Reading a nanobody interface on an E2F/DP winged-helix domain

A lone tryptophan sits on a strand at one edge of this binding site, next to helices that carry both oily and charged side chains. The target is the winged-helix DNA-binding domain of an E2F/DP family protein, and the binder is a 122-residue nanobody. Every structure and binding outcome here is computed, with no measurement behind it.

Target sequence: HKIRSGVSGKLLPSETSLRSRCDTSLGLLTQKFADMLRHSPDGVLDLNVVCQKLGAPKRRVYDITNVLEGIKLIRKKSKSHIQWL

Starting nanobody: QVQLVESGGGVVQAGGSLRLSCAASGSHFYIGADAWYRQAPGNVRRLVAAILNVVGYKNYEDSVRGRFTISRDNAENTVSLQMNSLKPEDTAIYYCNVLAEGERDGRLFKSWGQGTQVTVSS

Modelled complex:
Amino acid sequence: HKIRSGVSGKLLPSETSLRSRCDTSLGLLTQKFADMLRHSPDGVLDLNVVCQKLGAPKRRVYDITNVLEGIKLIRKKSKSHIQWL
Amino acid sequence: QVQLVESGGGVVQAGGSLRLSCAASGSHFYIGADAWYRQAPGNVRRLVAAILNVVGYKNYEDSVRGRFTISRDNAENTVSLQMNSLKPEDTAIYYCNVLAEGERDGRLFKSWGQGTQVTVSS
């Protein structure tokens, strides 16, 4: 919590780790996106900041955000900024 | 390869309810997000609802918000759409869509179900 679950601080595998594979890049990045967006003052996230904080390749971040935009979970406000829908 | 099996469609009177289900099977992939789309005759396929698997964030098309609920069962790799207060305007073919990541190569891909008909009679 995962801990426990999942939950909040948690973090634990009984519900997420092996079966959900939270350690895959899709699972990890979308969790971090959601966390960062949830704490964003205006619901907008700068993808350059995401790459810096997560240490993730820019190409991978854009691959994931392009897909999330395609299913309308986010929209792109500009080349490098996304907003939670 | 991921295979999607949709169920739960049918004919229902206005005001009624239906629950659609979409079970994913196969090996060597992880599902990161799910969506339901619908296509009415003569129109394009449009998003109805989506859910981000890990965090559970959901979004809905405005015309179904408050009436439809998307949910996911990670143990069964199944996404569902509970449709309440159905209207004739909800008549369409409903398609399940998943965003998945290959377990071994990390590549992202989408897969679609074959569709299930929902018909709401007045």

Numbering runs sequentially along each chain, without an antibody scheme. At the start, the binder's CDR2 loop lies across target T30, Q31, I71, L73 and the tryptophan, W84. Its CDR3 reaches target L26 and V67, with binder E101 forming a salt bridge to target R60. All changes are in the binder, and each variant is compared with the reference, the best design up to that point.

What is the likely effect of L99Y+G106F? Prediction: a gain in binding. In CDR3, L99 touches target V67, while the longer tyrosine reaches I71 as well. Position 106 keeps its backbone hydrogen bond to target R60. The pose shifts, bringing binder A33 and L52 against target I71. Fuller cover of this nonpolar patch plausibly helps, though neither change is tested alone. This variant becomes the reference.

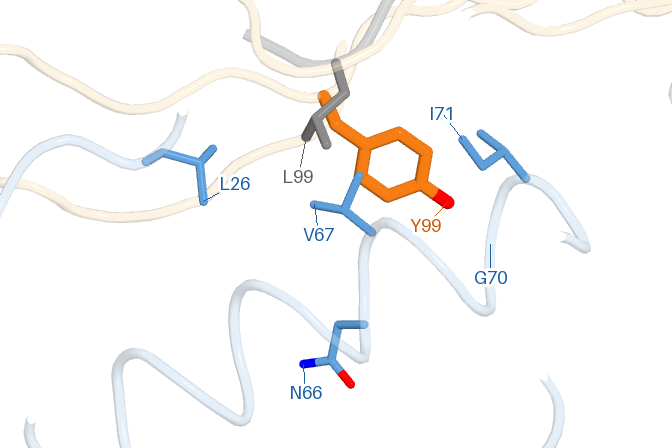
L99Y beside target V67, G70 and I71, with the old side chain gray, the new one orange and target residues blue, as in all the close-ups. These views use one predicted model apiece and draw its polar contacts as dashes; the text goes by what most predictions agree on, which may be fewer bonds.

Does Y57E improve the fit to the target? Prediction: no, binding is about the same. This CDR2 tyrosine hydrogen-bonds to target R38 and rests against R38 and W84. Glutamate lies against L73 and W84 instead, apparently an even trade. The reference stays.

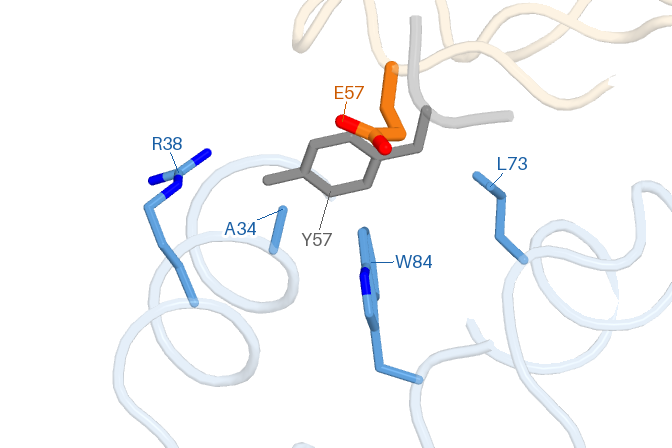
Y57E with target R38, L73 and W84.

What would you expect L52Y to do to binding strength? Prediction: probably weaken it. L52 in CDR2 nestles among target T30, L68, I71 and L73. Tyrosine keeps these, reaches V67 and hydrogen-bonds to T30, but the pose shifts and binder E101 loses its hydrogen bond to the target L26 backbone. The ring seems too bulky to fit without disturbing other contacts, and L52 is kept.

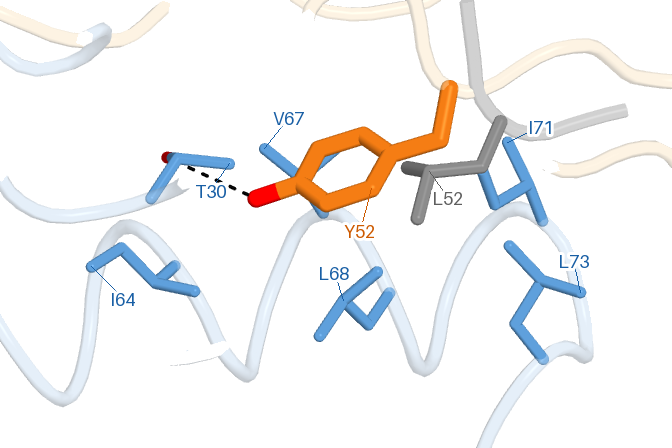
L52Y among target T30, V67, L68, I71 and L73.

Does F106Y+L108Y gain or lose affinity against the reference? Prediction: it loses affinity. In CDR3, position 106 gives up its backbone hydrogen bond and only grazes target R21 and R60. Y108 adds target N66 to the leucine's D63 and V67, while binder Y30, A33 and V55 lose contacts. The larger side chains may unsettle the loop, but either could be responsible. Both are dropped.

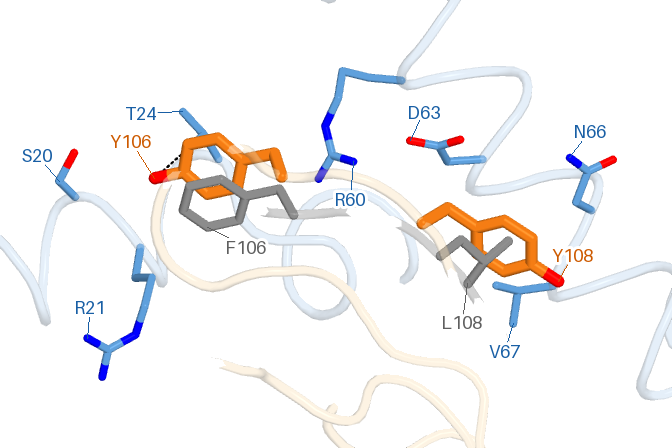
F106Y+L108Y with target R21, R60, D63, N66 and V67.

How would you sum up binding for A50L+L52Y+V54Y+N59W? Prediction: greatly reduced. These CDR2 positions normally meet target T30, Q31, L68, I71 and L73, with N59 hydrogen-bonding to the backbone of I71 and K72. The variant has no reliable modelled pose, so its contacts cannot be read. Enlarging so many side chains plausibly overcrowds the surface, and the reference stands.

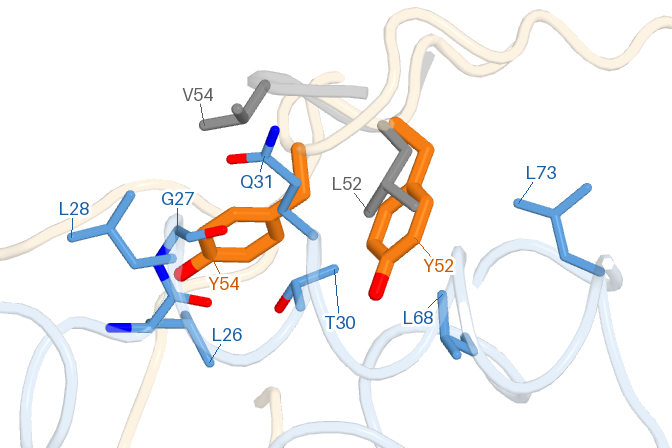
L52Y and V54Y laid onto the earlier design's pose, near target G27, T30, Q31 and L73.

What is G32I likely to do? Prediction: bring a large gain in binding. Glycine at this CDR1 position scarcely reaches target L26, whereas isoleucine sits against both L26 and V67. The pose shifts and binder L108 also meets L26. The branched hydrocarbon appears to fill a gap between two target helices, burying oily surface. G32I joins the reference.

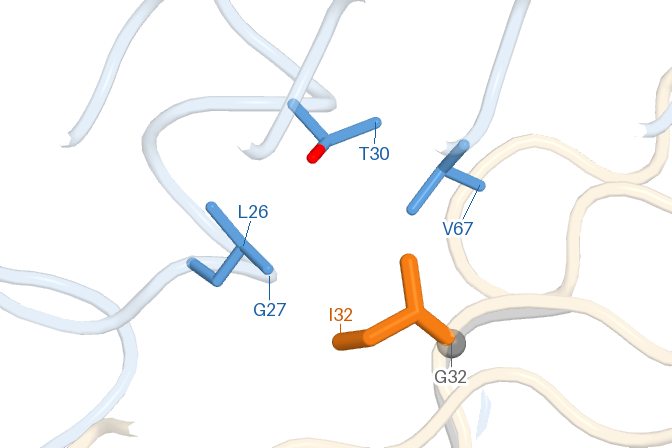
G32I near target L26, T30 and V67, with the old binder laid onto the new pose.

Does I32Y+V54E make the surfaces more complementary? Prediction: no, binding worsens sharply. Y32 touches target L26 and G27 but leaves V67, and E54 keeps G27 but loses Q31. Binder F106 also loses its backbone hydrogen bond to target R60. A flat ring may fit the gap poorly, and a charge at 54 may be costly to bury, but the two effects cannot be separated. Neither is kept.

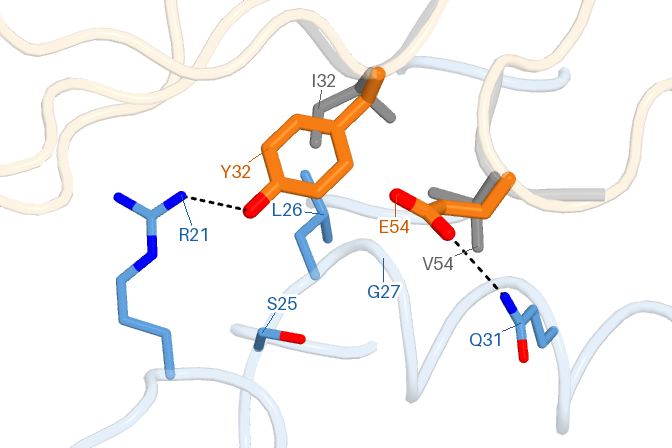
I32Y+V54E near target L26, G27 and Q31, with the old binder laid onto the new pose.

What, if anything, should K110L do to binding? Prediction: probably nothing. Neither lysine nor leucine at this CDR3 position makes lasting contact with the target, so removing the charge has little to act on. The reference is unchanged.

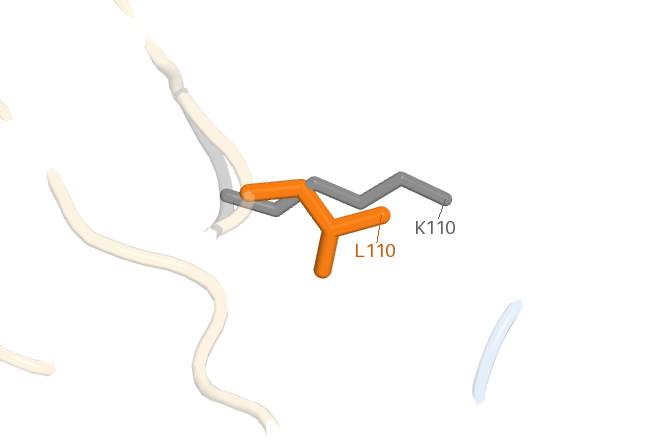
K110L, with no target residue close enough to draw.

Is affinity gained or lost with D105T+K110L? Prediction: neither, it is roughly conserved. Both CDR3 positions stay clear of the target before and after. The pose shifts and binder Y57 hydrogen-bonds to target R38, without evident benefit. The pair is set aside.

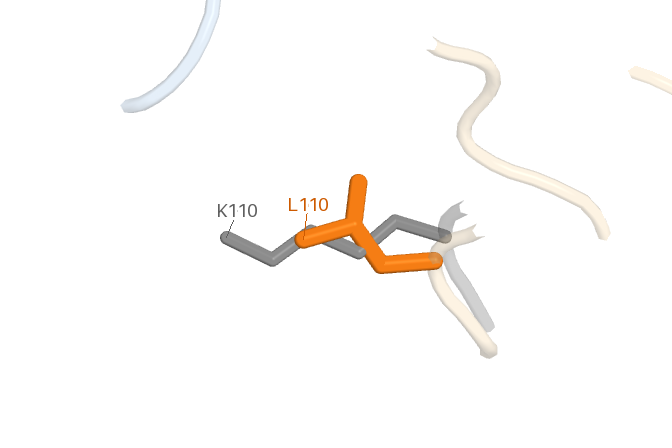
K110L in this variant, with no target residue near enough to show.

What is the binding consequence of Y57E+D105T? Prediction: essentially unaltered binding. Position 57 again trades target R38 for L73 while keeping W84, and position 105 remains out of contact. Binder V55 slips off target A34 at little apparent cost. The reference holds.

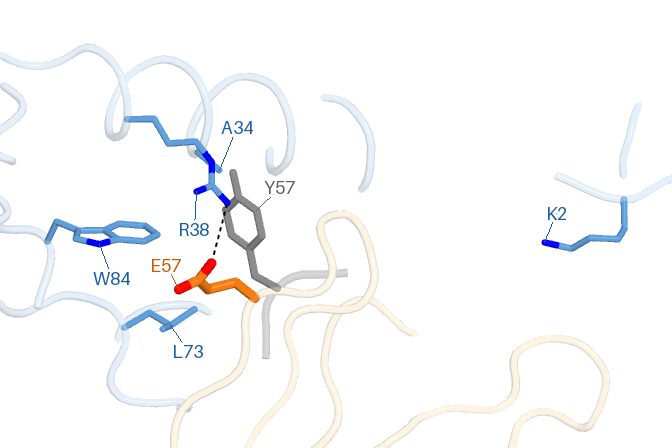
Y57E alongside target A34, R38, L73 and W84.

What effect is likely from Y30R? Prediction: no real change. In the current reference this CDR1 tyrosine has no stable target partner, and arginine finds none either. The hydrogen bond from binder Y57 to target R38 reappears, again to no clear advantage. Y30 stays.

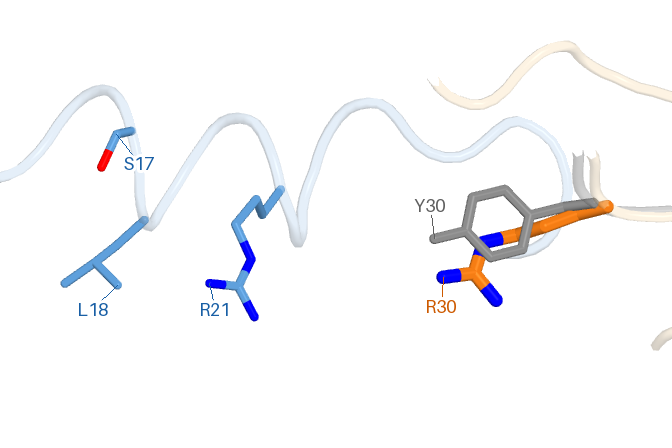
Y30R with target S17, L18 and R21.

Does A50V improve complementarity? Prediction: no, binding worsens. Both side chains touch target I71, but with valine the pose shifts. Binder L52 loses target L73, Y57 loses W84, and N59 loses its hydrogen bond to the I71 backbone. Alanine seems to fit so closely that two extra methyl groups push CDR2 out of place, and it is retained.

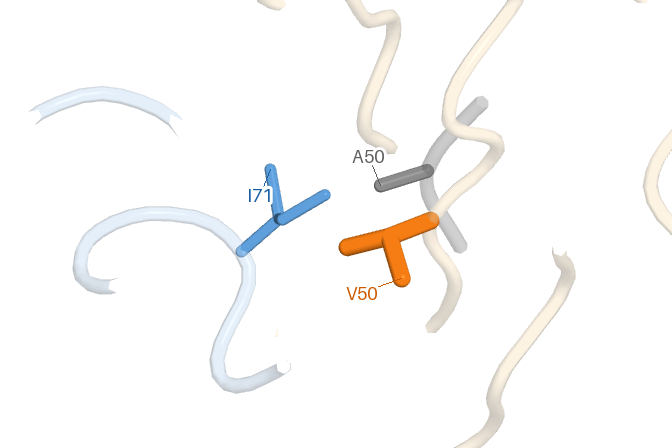
A50V next to target I71.

What would you expect of Y30P+F106Y? Prediction: probably no effect on binding strength. Position 30 still has no steady contact, and Y106 preserves the backbone hydrogen bond to target R60. Tolerance of Y106 here points toward L108Y as the trouble in the earlier pair, although the reference has changed since. Neither change is adopted.

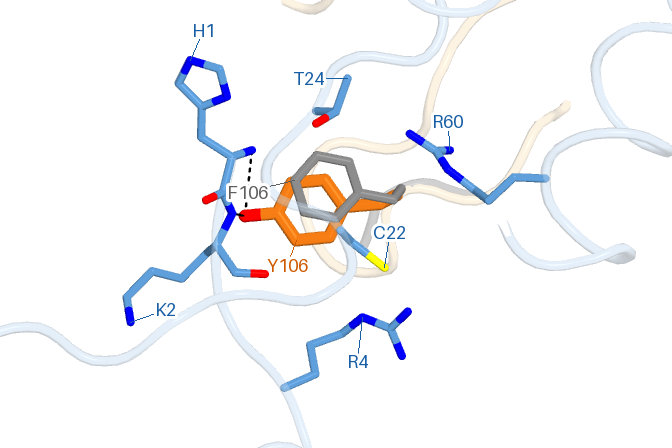
F106Y near target C22, T24 and R60.

Does Y30W+K58V+N59E+Y99L gain or lose affinity? Prediction: it loses a great deal. No trustworthy pose emerges. In the reference, Y30 has no steady partner and K58 only brushes target L73, but N59 hydrogen-bonds to the backbone of target I71 and K72, and Y99 covers V67 and I71. Glutamate cannot donate hydrogen bonds as asparagine does, and leucine has less reach than tyrosine, so these are plausible but unproven causes. The variant is discarded.

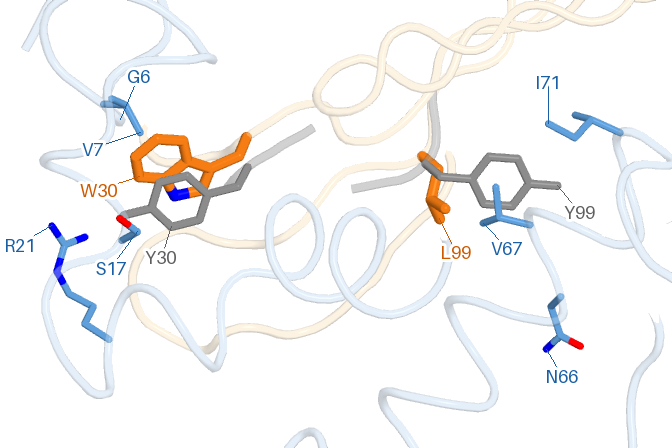
Y99L and Y30W with target R21, N66, V67 and I71.

How does V54S affect binding overall? Prediction: it is about unaltered. Serine sits against target G27 and Q31 just as valine does, suggesting that this part of CDR2 accepts a small side chain whether polar or not. The reference keeps valine.

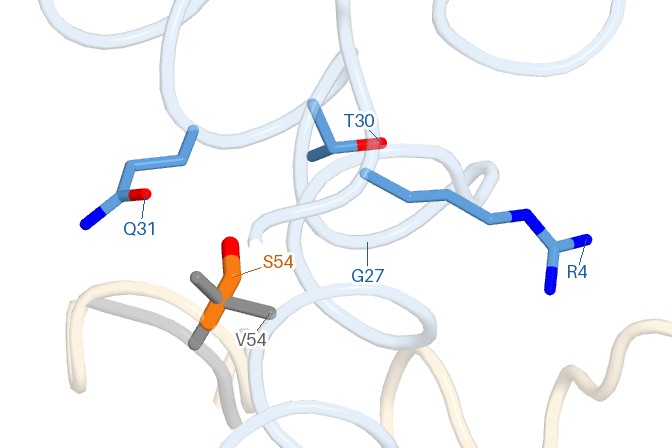
V54S beside target G27, T30 and Q31.

What is the likely effect of L52W? Prediction: a loss in binding. Tryptophan keeps target T30, L68 and L73 and stretches to A34 and W84, but gives up I71. The pose shifts and binder V55 leaves target Q31. As with tyrosine, a wider reach seems not to make up for a poorer fit, so leucine remains.

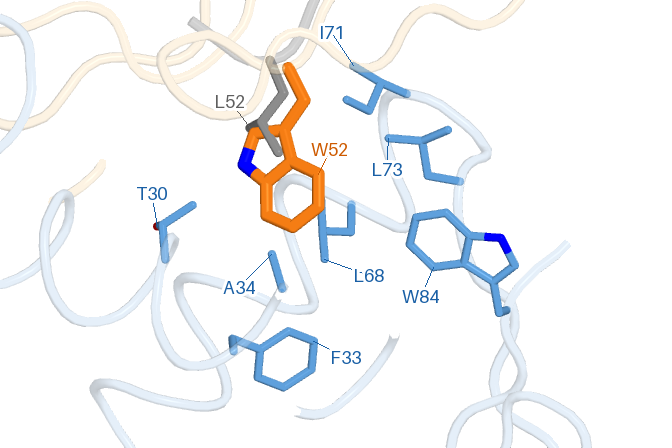
L52W among target T30, A34, L68, I71, L73 and W84.

Does Y30S+D34T+Y57E+K110L suit the target better? Prediction: yes, binding improves. Binder positions 30, 34 and 110 make no steady contact before or after, and E57 makes its usual exchange of target R38 for L73. Binder I32 gains target T30, and F106 meets target R21 while losing its hydrogen bond to R60. These contacts do not clearly explain the gain. Y57E and K110L were each neutral alone, and Y30S and D34T are never isolated, so none can take the credit. All four enter the reference.

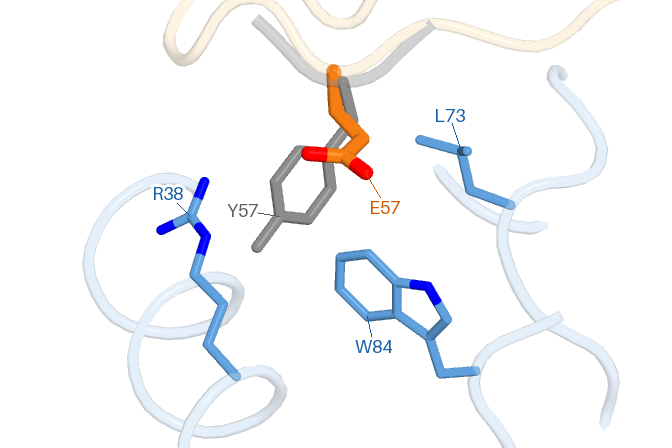
Y57E near target R38, L73 and W84, with the old binder laid onto the new pose.

What do you expect I32S to do to binding strength? Prediction: probably weaken it greatly. Isoleucine fits against target L26, T30 and V67, while serine only skims L26 and V67. Binder L108 loses L26 too. Like glycine, serine presumably leaves the oily gap unfilled. I32 stays.

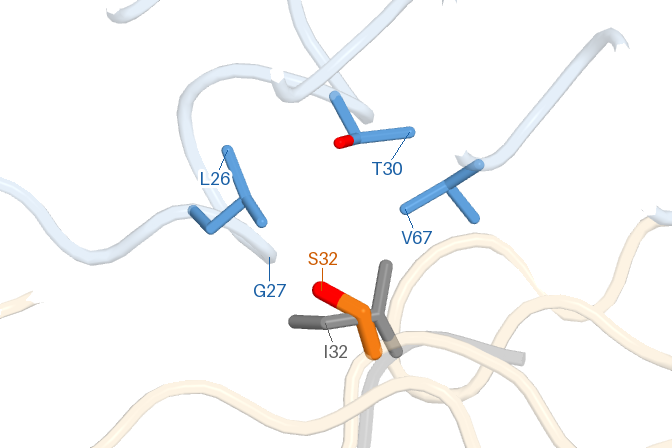
I32S with target L26, T30 and V67.

Does S30H+V55L+Y99M+L108H gain or lose affinity? Prediction: it loses heavily. H30 makes no lasting contact, and L55 adds target A34 to Q31. M99 keeps target V67 but loses G70 and I71, and H108 keeps L26 and D63 but loses V67. Binder I32 also comes away from target T30 and V67. Thinner cover around V67 is a reasonable explanation, though no single change can be blamed. The reference is retained.

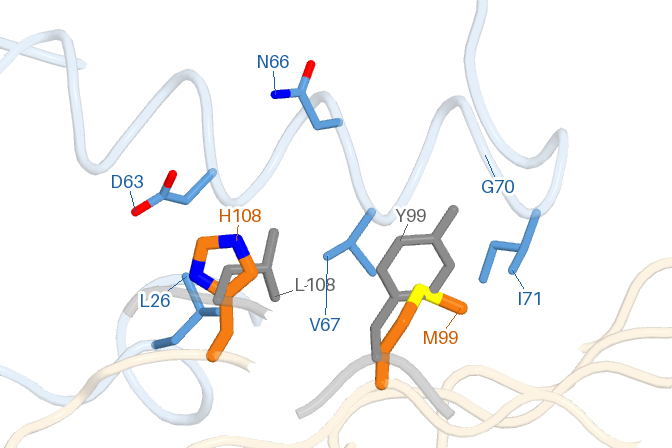
L108H and Y99M with target L26, D63, V67, G70 and I71.

The best design overall is therefore the starting nanobody with Y30S+G32I+D34T+Y57E+L99Y+G106F+K110L. It has a confidently modelled interface and is predicted to bind far better than the start.

Final nanobody: QVQLVESGGGVVQAGGSLRLSCAASGSHFSIIATAWYRQAPGNVRRLVAAILNVVGEKNYEDSVRGRFTISRDNAENTVSLQMNSLKPEDTAIYYCNVYAEGERDFRLFLSWGQGTQVTVSS

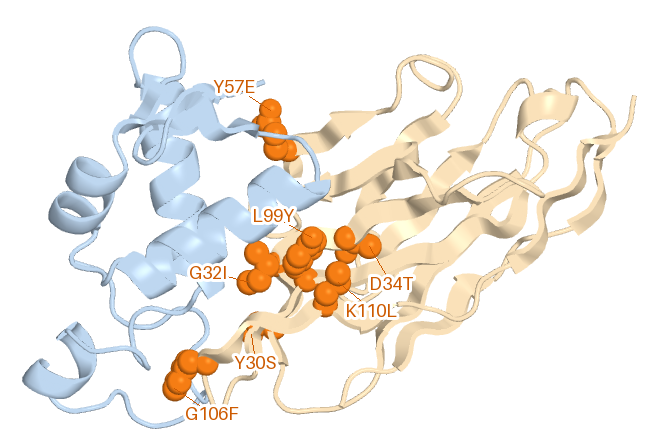
The final complex, with the target pale blue, the binder pale orange and side chains that differ from the start as orange spheres.

The predictions favor close-fitting cover of the target's nonpolar patch at L26, V67, L68, I71 and L73. The clearest preferences, each shown by single changes, are isoleucine at binder 32 against target L26 and V67, leucine at 52 against L68, I71 and L73, and alanine at 50 against I71. Tyrosine at 99 and leucine at 108 also appear favored around target V67, though that evidence comes from combined changes.

Around this core, the best models keep binder N59 hydrogen-bonded to the backbone of target I71 and K72, and binder E101 paired with target R60. The edges are more forgiving: binder 54 accepts valine or serine, 57 tyrosine or glutamate, and 106 probably either phenylalanine or tyrosine, while 30, 105 and 110 show little preference.

The predictions argue against a very small side chain at binder 32, aromatic rings at 52, extra bulk at 50, and enlarging several CDR2 residues at once. On this target, an added contact appears worthwhile only when the rest of the interface stays well seated.